# Side-chain replacements in a minibinder against corrinoid adenosyltransferase

Target, a corrinoid adenosyltransferase from Alphaproteobacteria: MKAKLYTRKGDGGKTSLFSGRRAEKFDPRVAAVGDLDELSASIGLARIAYPPSNDLLRSIQRALYVISAIVSAELRSIDVKFDAAEVEALEVEIDRLTAELPELSEFILPGDAEPSCRLHMTRAVARRAERAVAALAEPAPPKSVLAYLNRLSDLLFVMGRQADHTQGKEDVTQHA

Starting minibinder, 64 residues: SDKEKIEELIEKLEDIIENNDFEDTDKVFDIVEEIAKLADLDSEEDIETVIKALYMLSMYLLYN

Folding the sequences together gives this model.
């Protein structure tokens, strides 16, 4: 048994909803893949601008590669899994970075240096990609994929704070 | 063998993309689907191959 029919039981007709090849080319999954591609490109720019997180940001680009494949797999009902450990890895990094930063007691405006500007822009792109993927239905994207994209936005925020904090620029905007 | 056929299908996808052969989107979908059917989803190597094929499909759809 090499091939799986990923029909949803209860059910009867789910795979037929995705059987039209030409219609699938214009599927919102193609739009979501486009947003994921832009996110990976934006991470590439941020990675170059912020060397301290280069290796972490490259690992995120590799995870986005798998997520793009999963979204495309849904066009043909192919089942590819996303490892939930990837979500945990982001959570570990968020906690580590948060512990190194002062608590926010006042409103701040991120983006006072090029690395944080790139990370802030990347966070906005990540939020858009998350919405595009979350809007997909029949089948819905795996929960681990949605959790990953959600955590990525949080990570990019604290990483942007780290970038400004390291340069002493975070406090410039706190009183504006 | 299944592995030899998968290798042939990957090379075919690479050729389509490298040569910008956009004449038949259905062919690209069919190749990716066949790779996924032949792959052993318990094999780490075969899963990586399926992920690669699906990523190539995603890029093909975005840019063609």
């Amino acid at each position: 048994m090499k091939a799986k029919l990923y029909t949803r039981k209860g059910d009867g007709g789910k795979t037929s909803l995705f059987s039209g090849r030409r219609a699938e080319k214009f599927d919102p999954r193609v739009a979501a893949v486009g947003d994921l591609d832009e996110l990976s490109a934006s991470i590439g720019l941020a990675r170059i601008a912020y060397p301290p997180s280069n290796d972490l940001l490259r690992s995120i680009q590799r995870a986005l590669y798998v997520i793009s494949a999963i979204v495309s797999a849904e066009l043909r009902s192919i089942d590819v899994k996303f490892d939930a450990a990837e979500v945990e890895a982001l959570e570990v990094e968020i906690d580590r970075l948060t512990a190194e930063l002062p608590e926010l007691s006042e409103f701040i405006l991120p983006g006072d240096a090029e690395p944080s500007c790139r990370l802030h822009m990347t966070r906005a792109v990540a939020r858009r990609a998350e919405r595009a993927v979350a809007a997909l239905a029949e089948p819905a994207p795996p929960k681990s994929v949605l959790a990953y994209l959600n955590r990525l936005s949080d990570l990019l925020f604290v990483m942007g704070r780290q970038a400004d904090h390291t340069q002493g620029k975070e406090d410039v905007t706190q009183h504006a | 063998s299944d592995k030899e056929k998968i290798e042939e299908l990957i090379e075919k996808l690479e050729d389509i993309i490298e040569n910008n052969d956009f004449e038949d989107t259905d062919k690209v979908f069919d190749i990716v689907e066949e790779i996924a059917k032949l792959a052993d989803l318990d094999s780490e190597e075969d899963i990586e191959t399926v992920i690669k094929a699906l990523y190539m499909l995603s890029m093909y759809l975005l840019y063609n």

The site was mostly helical. Binder helix 3 lay against target V30, V33, G34 and D37 and the stretch from Y65 to A73, while helix 2 faced target R21, E24, L75, R76 and the loop residue I78. All structures and binding effects described here were inferred by computation, and none was measured. Each mutant was compared with the parent sequence, meaning the best design up to that point.

1. D26Y/E33Y/L38Y/Y63H. Binder D26 had rested against target R21, E33 had formed a salt bridge with R76, and Y63 had hydrogen-bonded to D37; L38 had no regular partner. The mutant showed a large predicted loss and could not be placed reliably on the target. Disrupting the two polar pairings may have contributed, but no replacement was tested alone.

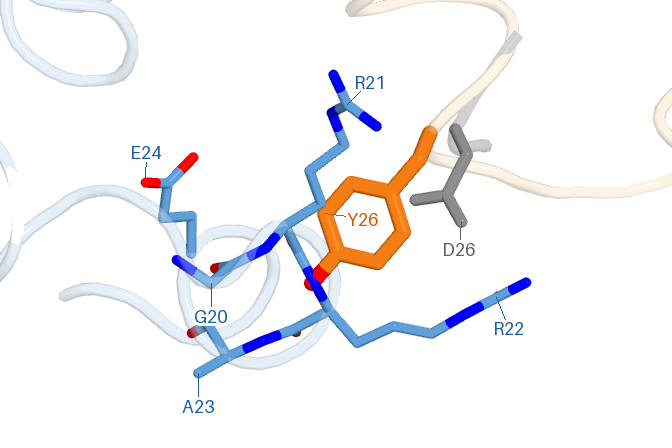
D26Y overlaid on the parent pose near target R21 and E24, with the old side chain gray, the new one orange and target residues blue. Dashes in these pictures mark polar contacts in a single prediction; a bond that most other predictions lack is treated as absent in the text.

2. S58G. This helix 3 serine had sat against target V33. The replacement was predicted to boost binding, and the mutant became the parent sequence. G58 only grazed V33 and S72, and the binder shifted: L62 reached target V30, while I51 left V80 and L54 left S72. Glycine usually costs helix stability, but removing the side chain may have let helix 3 settle more comfortably on the target.

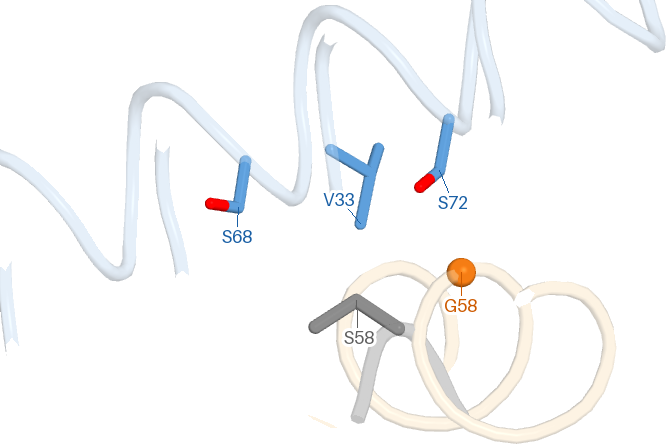
S58G beside target V33, S68 and S72.

3. F29I. In helix 2, F29 had lain against target E24 and R76. The mutant was expected to be a much weaker binder. I29 merely brushed target F18 and L75, the pose moved, and both the E33 salt bridge to R76 and the L54 contact with I78 disappeared. The smaller, β-branched isoleucine probably could not cover the same surface.

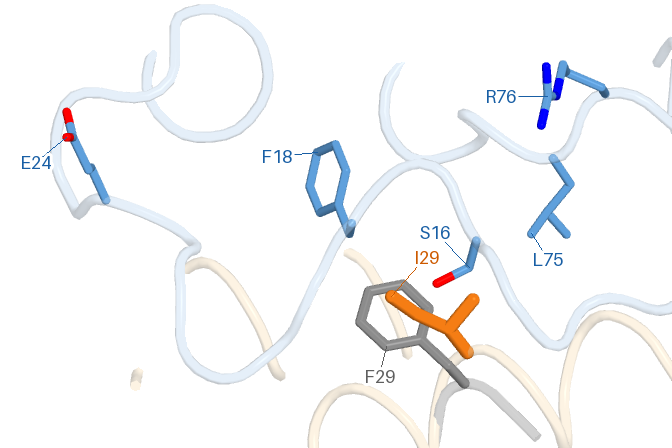
F29I among target F18, E24, L75 and R76.

4. Y55V. The helix 3 tyrosine had contacted target Y65 and S68. This mutant underperformed badly in silico, and no dependable binding geometry emerged. Valine likely lacked the reach and broad aromatic face needed for that patch.

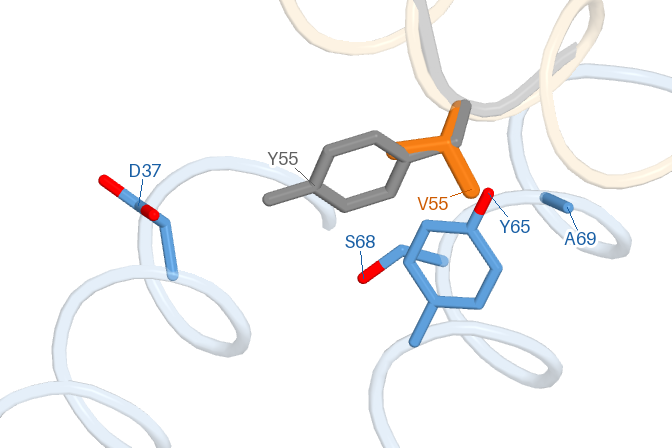
Y55V overlaid on the parent pose near target Y65 and S68.

5. I51E. Binder I51, also in helix 3, had nestled against target Y65, V66 and A69. The replacement was predicted to diminish binding sharply. The complex had no well-defined arrangement, plausibly because a carboxylate is costly to bury against largely nonpolar side chains.

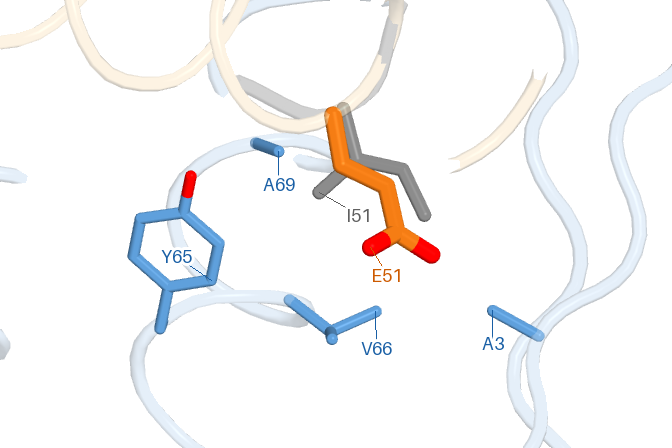
I51E superimposed on the parent pose by target Y65, V66 and A69.

6. N20R/D24K/F29L/L62V. The binder's loop residues N20 and D24 had made no lasting contact; F29 had touched target E24 and R76, and L62 had covered V30, V33 and G34. The result was a predicted gain, and all four replacements entered the parent sequence. L29 kept both partners, V62 kept V33 and G34, and R20 and K24 still had none. These contacts did not explain the gain. A subtly better fit or the binder's reduced negative charge might have helped, but no single replacement could be credited.

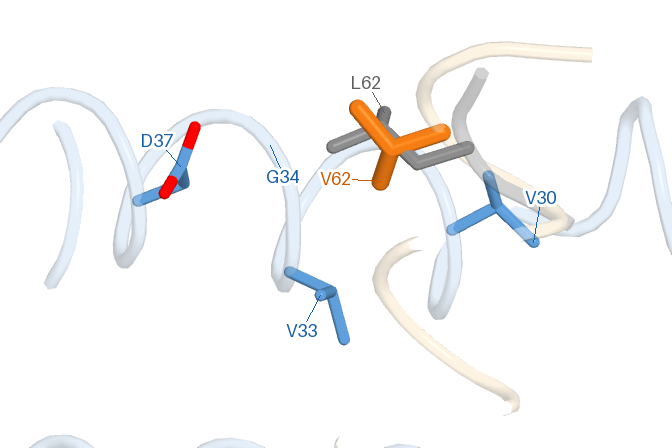
L62V facing target V30, V33, G34 and D37.

7. I10F/L57A/G58S/V62L. I10 in helix 1 had no consistent target partner, L57 had grazed target S72, G58 had skimmed V33 and S72, and V62 had met V33 and G34. A large loss was predicted, with no trustworthy pose. Restoring serine at 58 undid an earlier gain and was a reasonable suspect, although the other replacements confounded the comparison.

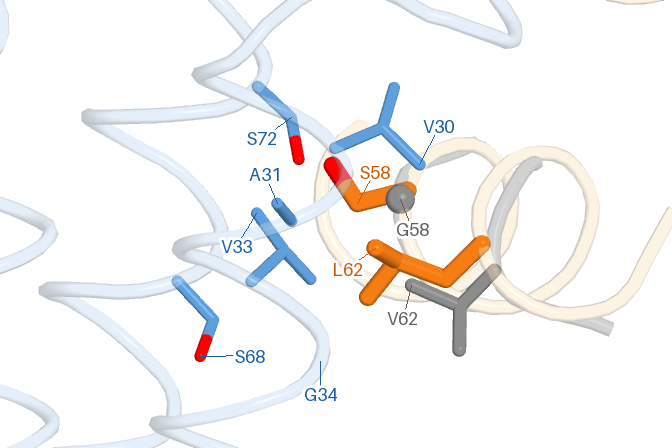
V62L and G58S overlaid on the parent pose near target V30, V33, G34 and S72.

8. L54S. From helix 3, L54 had spanned target A69, A73 and I78. The mutant underperformed in silico. Serine retained only A69, and the binder moved, bringing I47 to target K81 and both V50 and I51 to I78. Meanwhile L29 and E33 lost target R76, and A36 lost I78. A small polar residue apparently left this hydrophobic patch underfilled, and the new contacts did not compensate.

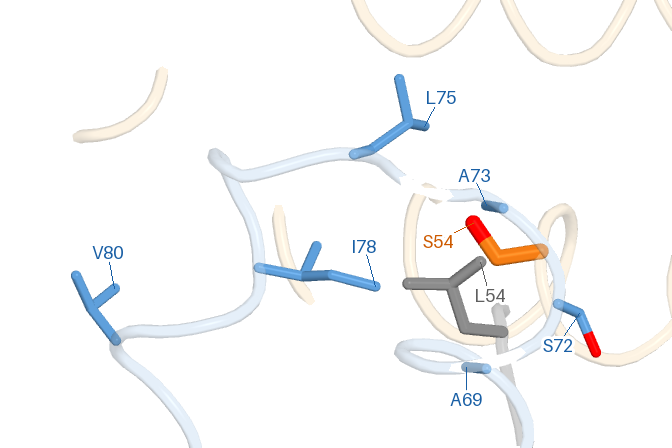
L54S with target A69, A73 and I78.

9. T25D/D26H/I51V/L61M. Binder T25 and D26 had lightly touched target R21, I51 had contacted Y65, V66 and V80, and L61 had leaned on V30. Much weaker binding was expected. In a shifted pose, D25 met target S16 and L17, H26 brushed L17, V51 exchanged V80 for A69, and M61 added L75. Repositioning of helix 2 may have mattered, but the contacts singled out no cause.

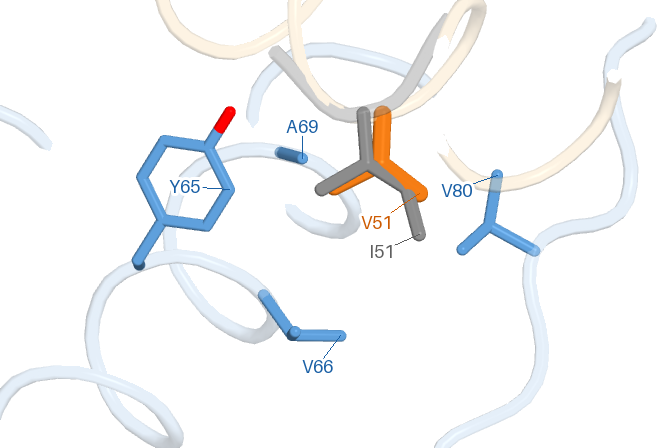
I51V next to target Y65, V66, A69 and V80.

10. L54V. The parent leucine had contacted target A69, A73 and I78. Shortening it gave a predicted loss. Valine kept all three partners and added S72, while binder I51 lost target V66. Hydrophobicity alone seemed insufficient here; leucine's longer reach or greater helix propensity may have been needed.

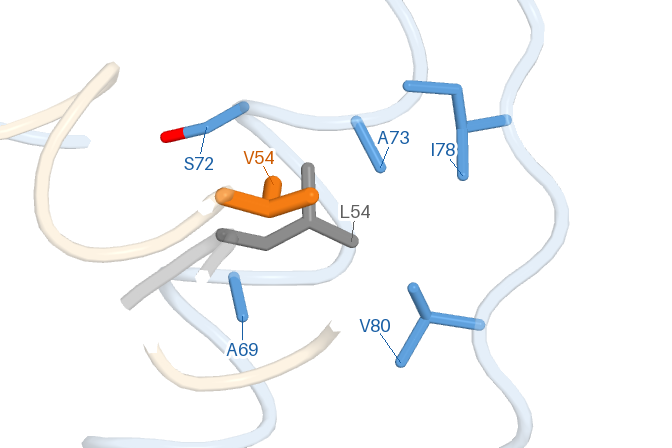
L54V beside target A69, S72, A73 and I78.

11. I10M. This helix 1 position had made no persistent contact with the target. Predicted binding was essentially unchanged, and the parent sequence was retained. Methionine found no partner either, consistent with a tolerated hydrophobic exchange outside the interface.

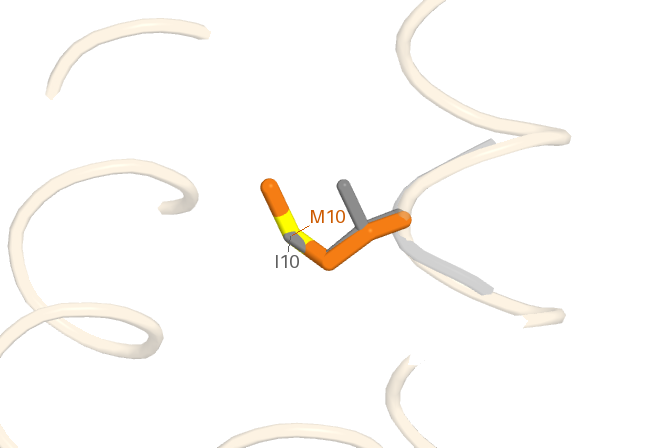
I10M, with no target residue near enough to be drawn.

12. D26N/Y55K/L61K/N64Q. Binder D26 had grazed target R21, Y55 had lain against Y65 and S68, L61 had touched V30, and N64 had made a backbone hydrogen bond with K25. Together the replacements were predicted to diminish binding greatly, and the binder's placement became uncertain. Putting lysines at two packing positions was a likely cause, though their effects were not separated from the others.

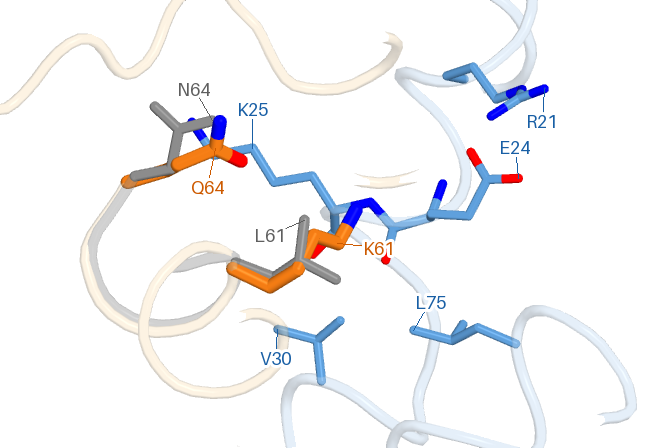
L61K and N64Q superimposed on the parent pose near target K25 and V30.

13. L29N. Binder L29 had rested on target E24 and R76. The predicted loss was large. Asparagine kept only a glancing contact with R76. Although both target residues are charged, their side chains have nonpolar stems, which a short amide probably covered poorly.

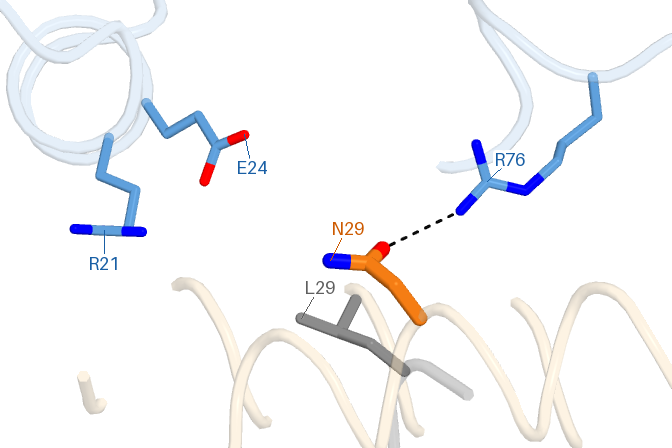
L29N near target R21, E24 and R76.

14. L29E. The same leucine, against target E24 and R76, was exchanged for an acid. The mutant was expected to be a weaker binder. Rather than pairing with R76, E29 lay against target S16, L17 and F18 in an altered pose and hydrogen-bonded to the backbone of the latter two. Those bonds may explain why it fared less poorly than asparagine, though they apparently did not make up for leucine's packing.

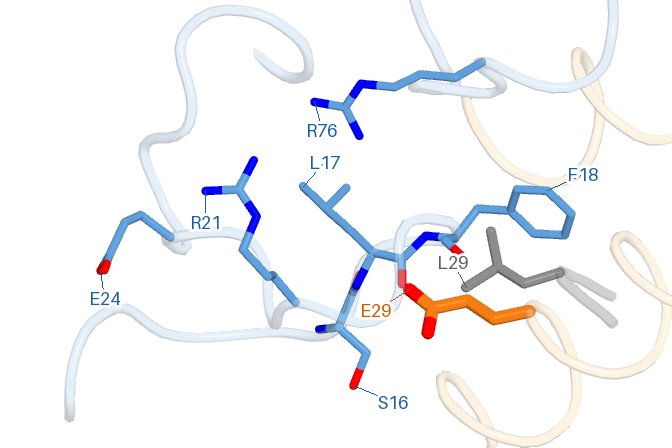
L29E with target S16, L17, F18, E24 and R76.

15. L54Y. Binder L54 had filled the space by target A69, A73 and I78. The tyrosine mutant underperformed in silico. Y54 held A69 and A73 but not I78, and as the binder shifted, I51 gained target A69 and L29 lost R76. The ring was probably too bulky, which, alongside the serine and valine results, suggested a narrow preference for size and shape.

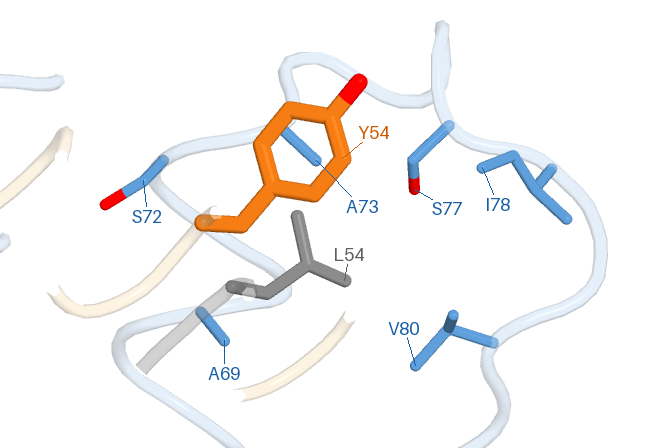
L54Y among target A69, A73 and I78.

16. D26S/A36I/L54S/N64Q. Binder D26 had skimmed target R21, A36 had touched I78, L54 had contacted A69, A73 and I78, and N64 had shared a backbone hydrogen bond with K25. A steep loss was predicted, and no reliable pose was found. L54S alone had been less damaging, so the other replacements probably added to the cost, perhaps through I36 crowding target I78.

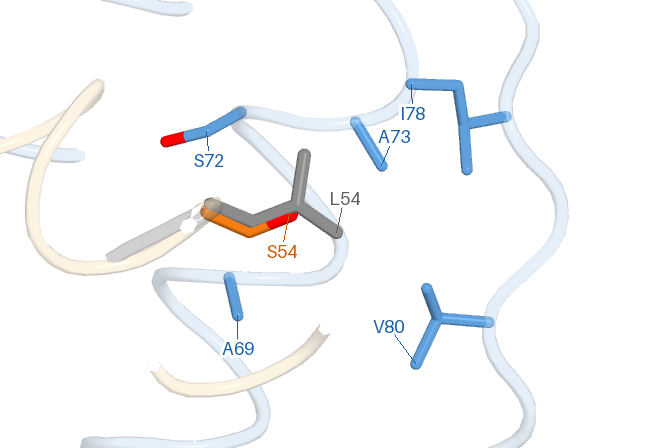
L54S overlaid on the parent pose by target A69, A73 and I78.

17. G58S. The glycine had made only faint contact with target V33 and S72. Reverting it alone was predicted to diminish binding severely. Serine again pressed against V33, so more contact at this position did not mean a better design. As with mutant 2, the likely explanation was that even a small side chain hindered the seating of helix 3.

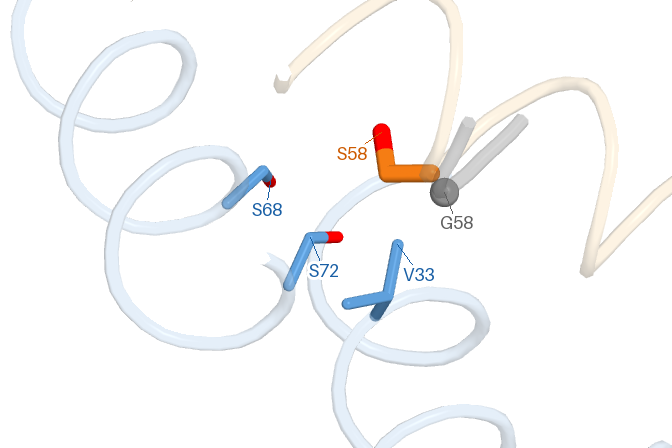
G58S beside target V33, S68 and S72.

The best design overall was mutant 6, which carried N20R/D24K/F29L/S58G/L62V relative to the start. It was expected to be a much stronger binder than the starting design, and its interface was modelled with confidence.

Final sequence: SDKEKIEELIEKLEDIIENRDFEKTDKVLDIVEEIAKLADLDSEEDIETVIKALYMLGMYLVYN

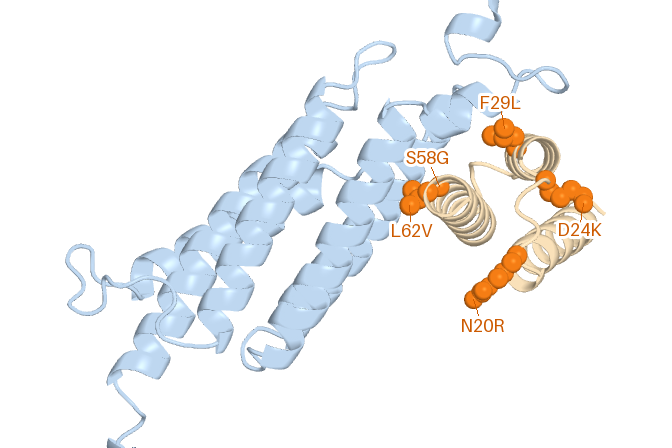
The whole final complex, with the target pale blue, the binder pale orange and side chains that differ from the start as orange spheres.

Against this target, the predictions favored a closely fitted, largely nonpolar face on binder helix 3. Single replacements supported a hydrophobic I51 against target Y65 and V66, leucine at 54 against A69, A73 and I78, an aromatic Y55 against Y65 and S68, and glycine at 58 opposite V33 and S72. On helix 2, they favored leucine or phenylalanine at 29 against target E24 and R76.

The favored interface also retained contacts that were never probed individually. Binder L61 and V62 covered target V30, V33 and G34, the small A36 met I78, and M59 lay against D37. Polar links joined binder E33 to target R76, Y63 to D37 and N64 to K25. The predictions argued against serine at 58, glutamate at 51, valine at 55, smaller or bulkier substitutes for L54, and isoleucine or polar residues at 29, even where a replacement created new contacts.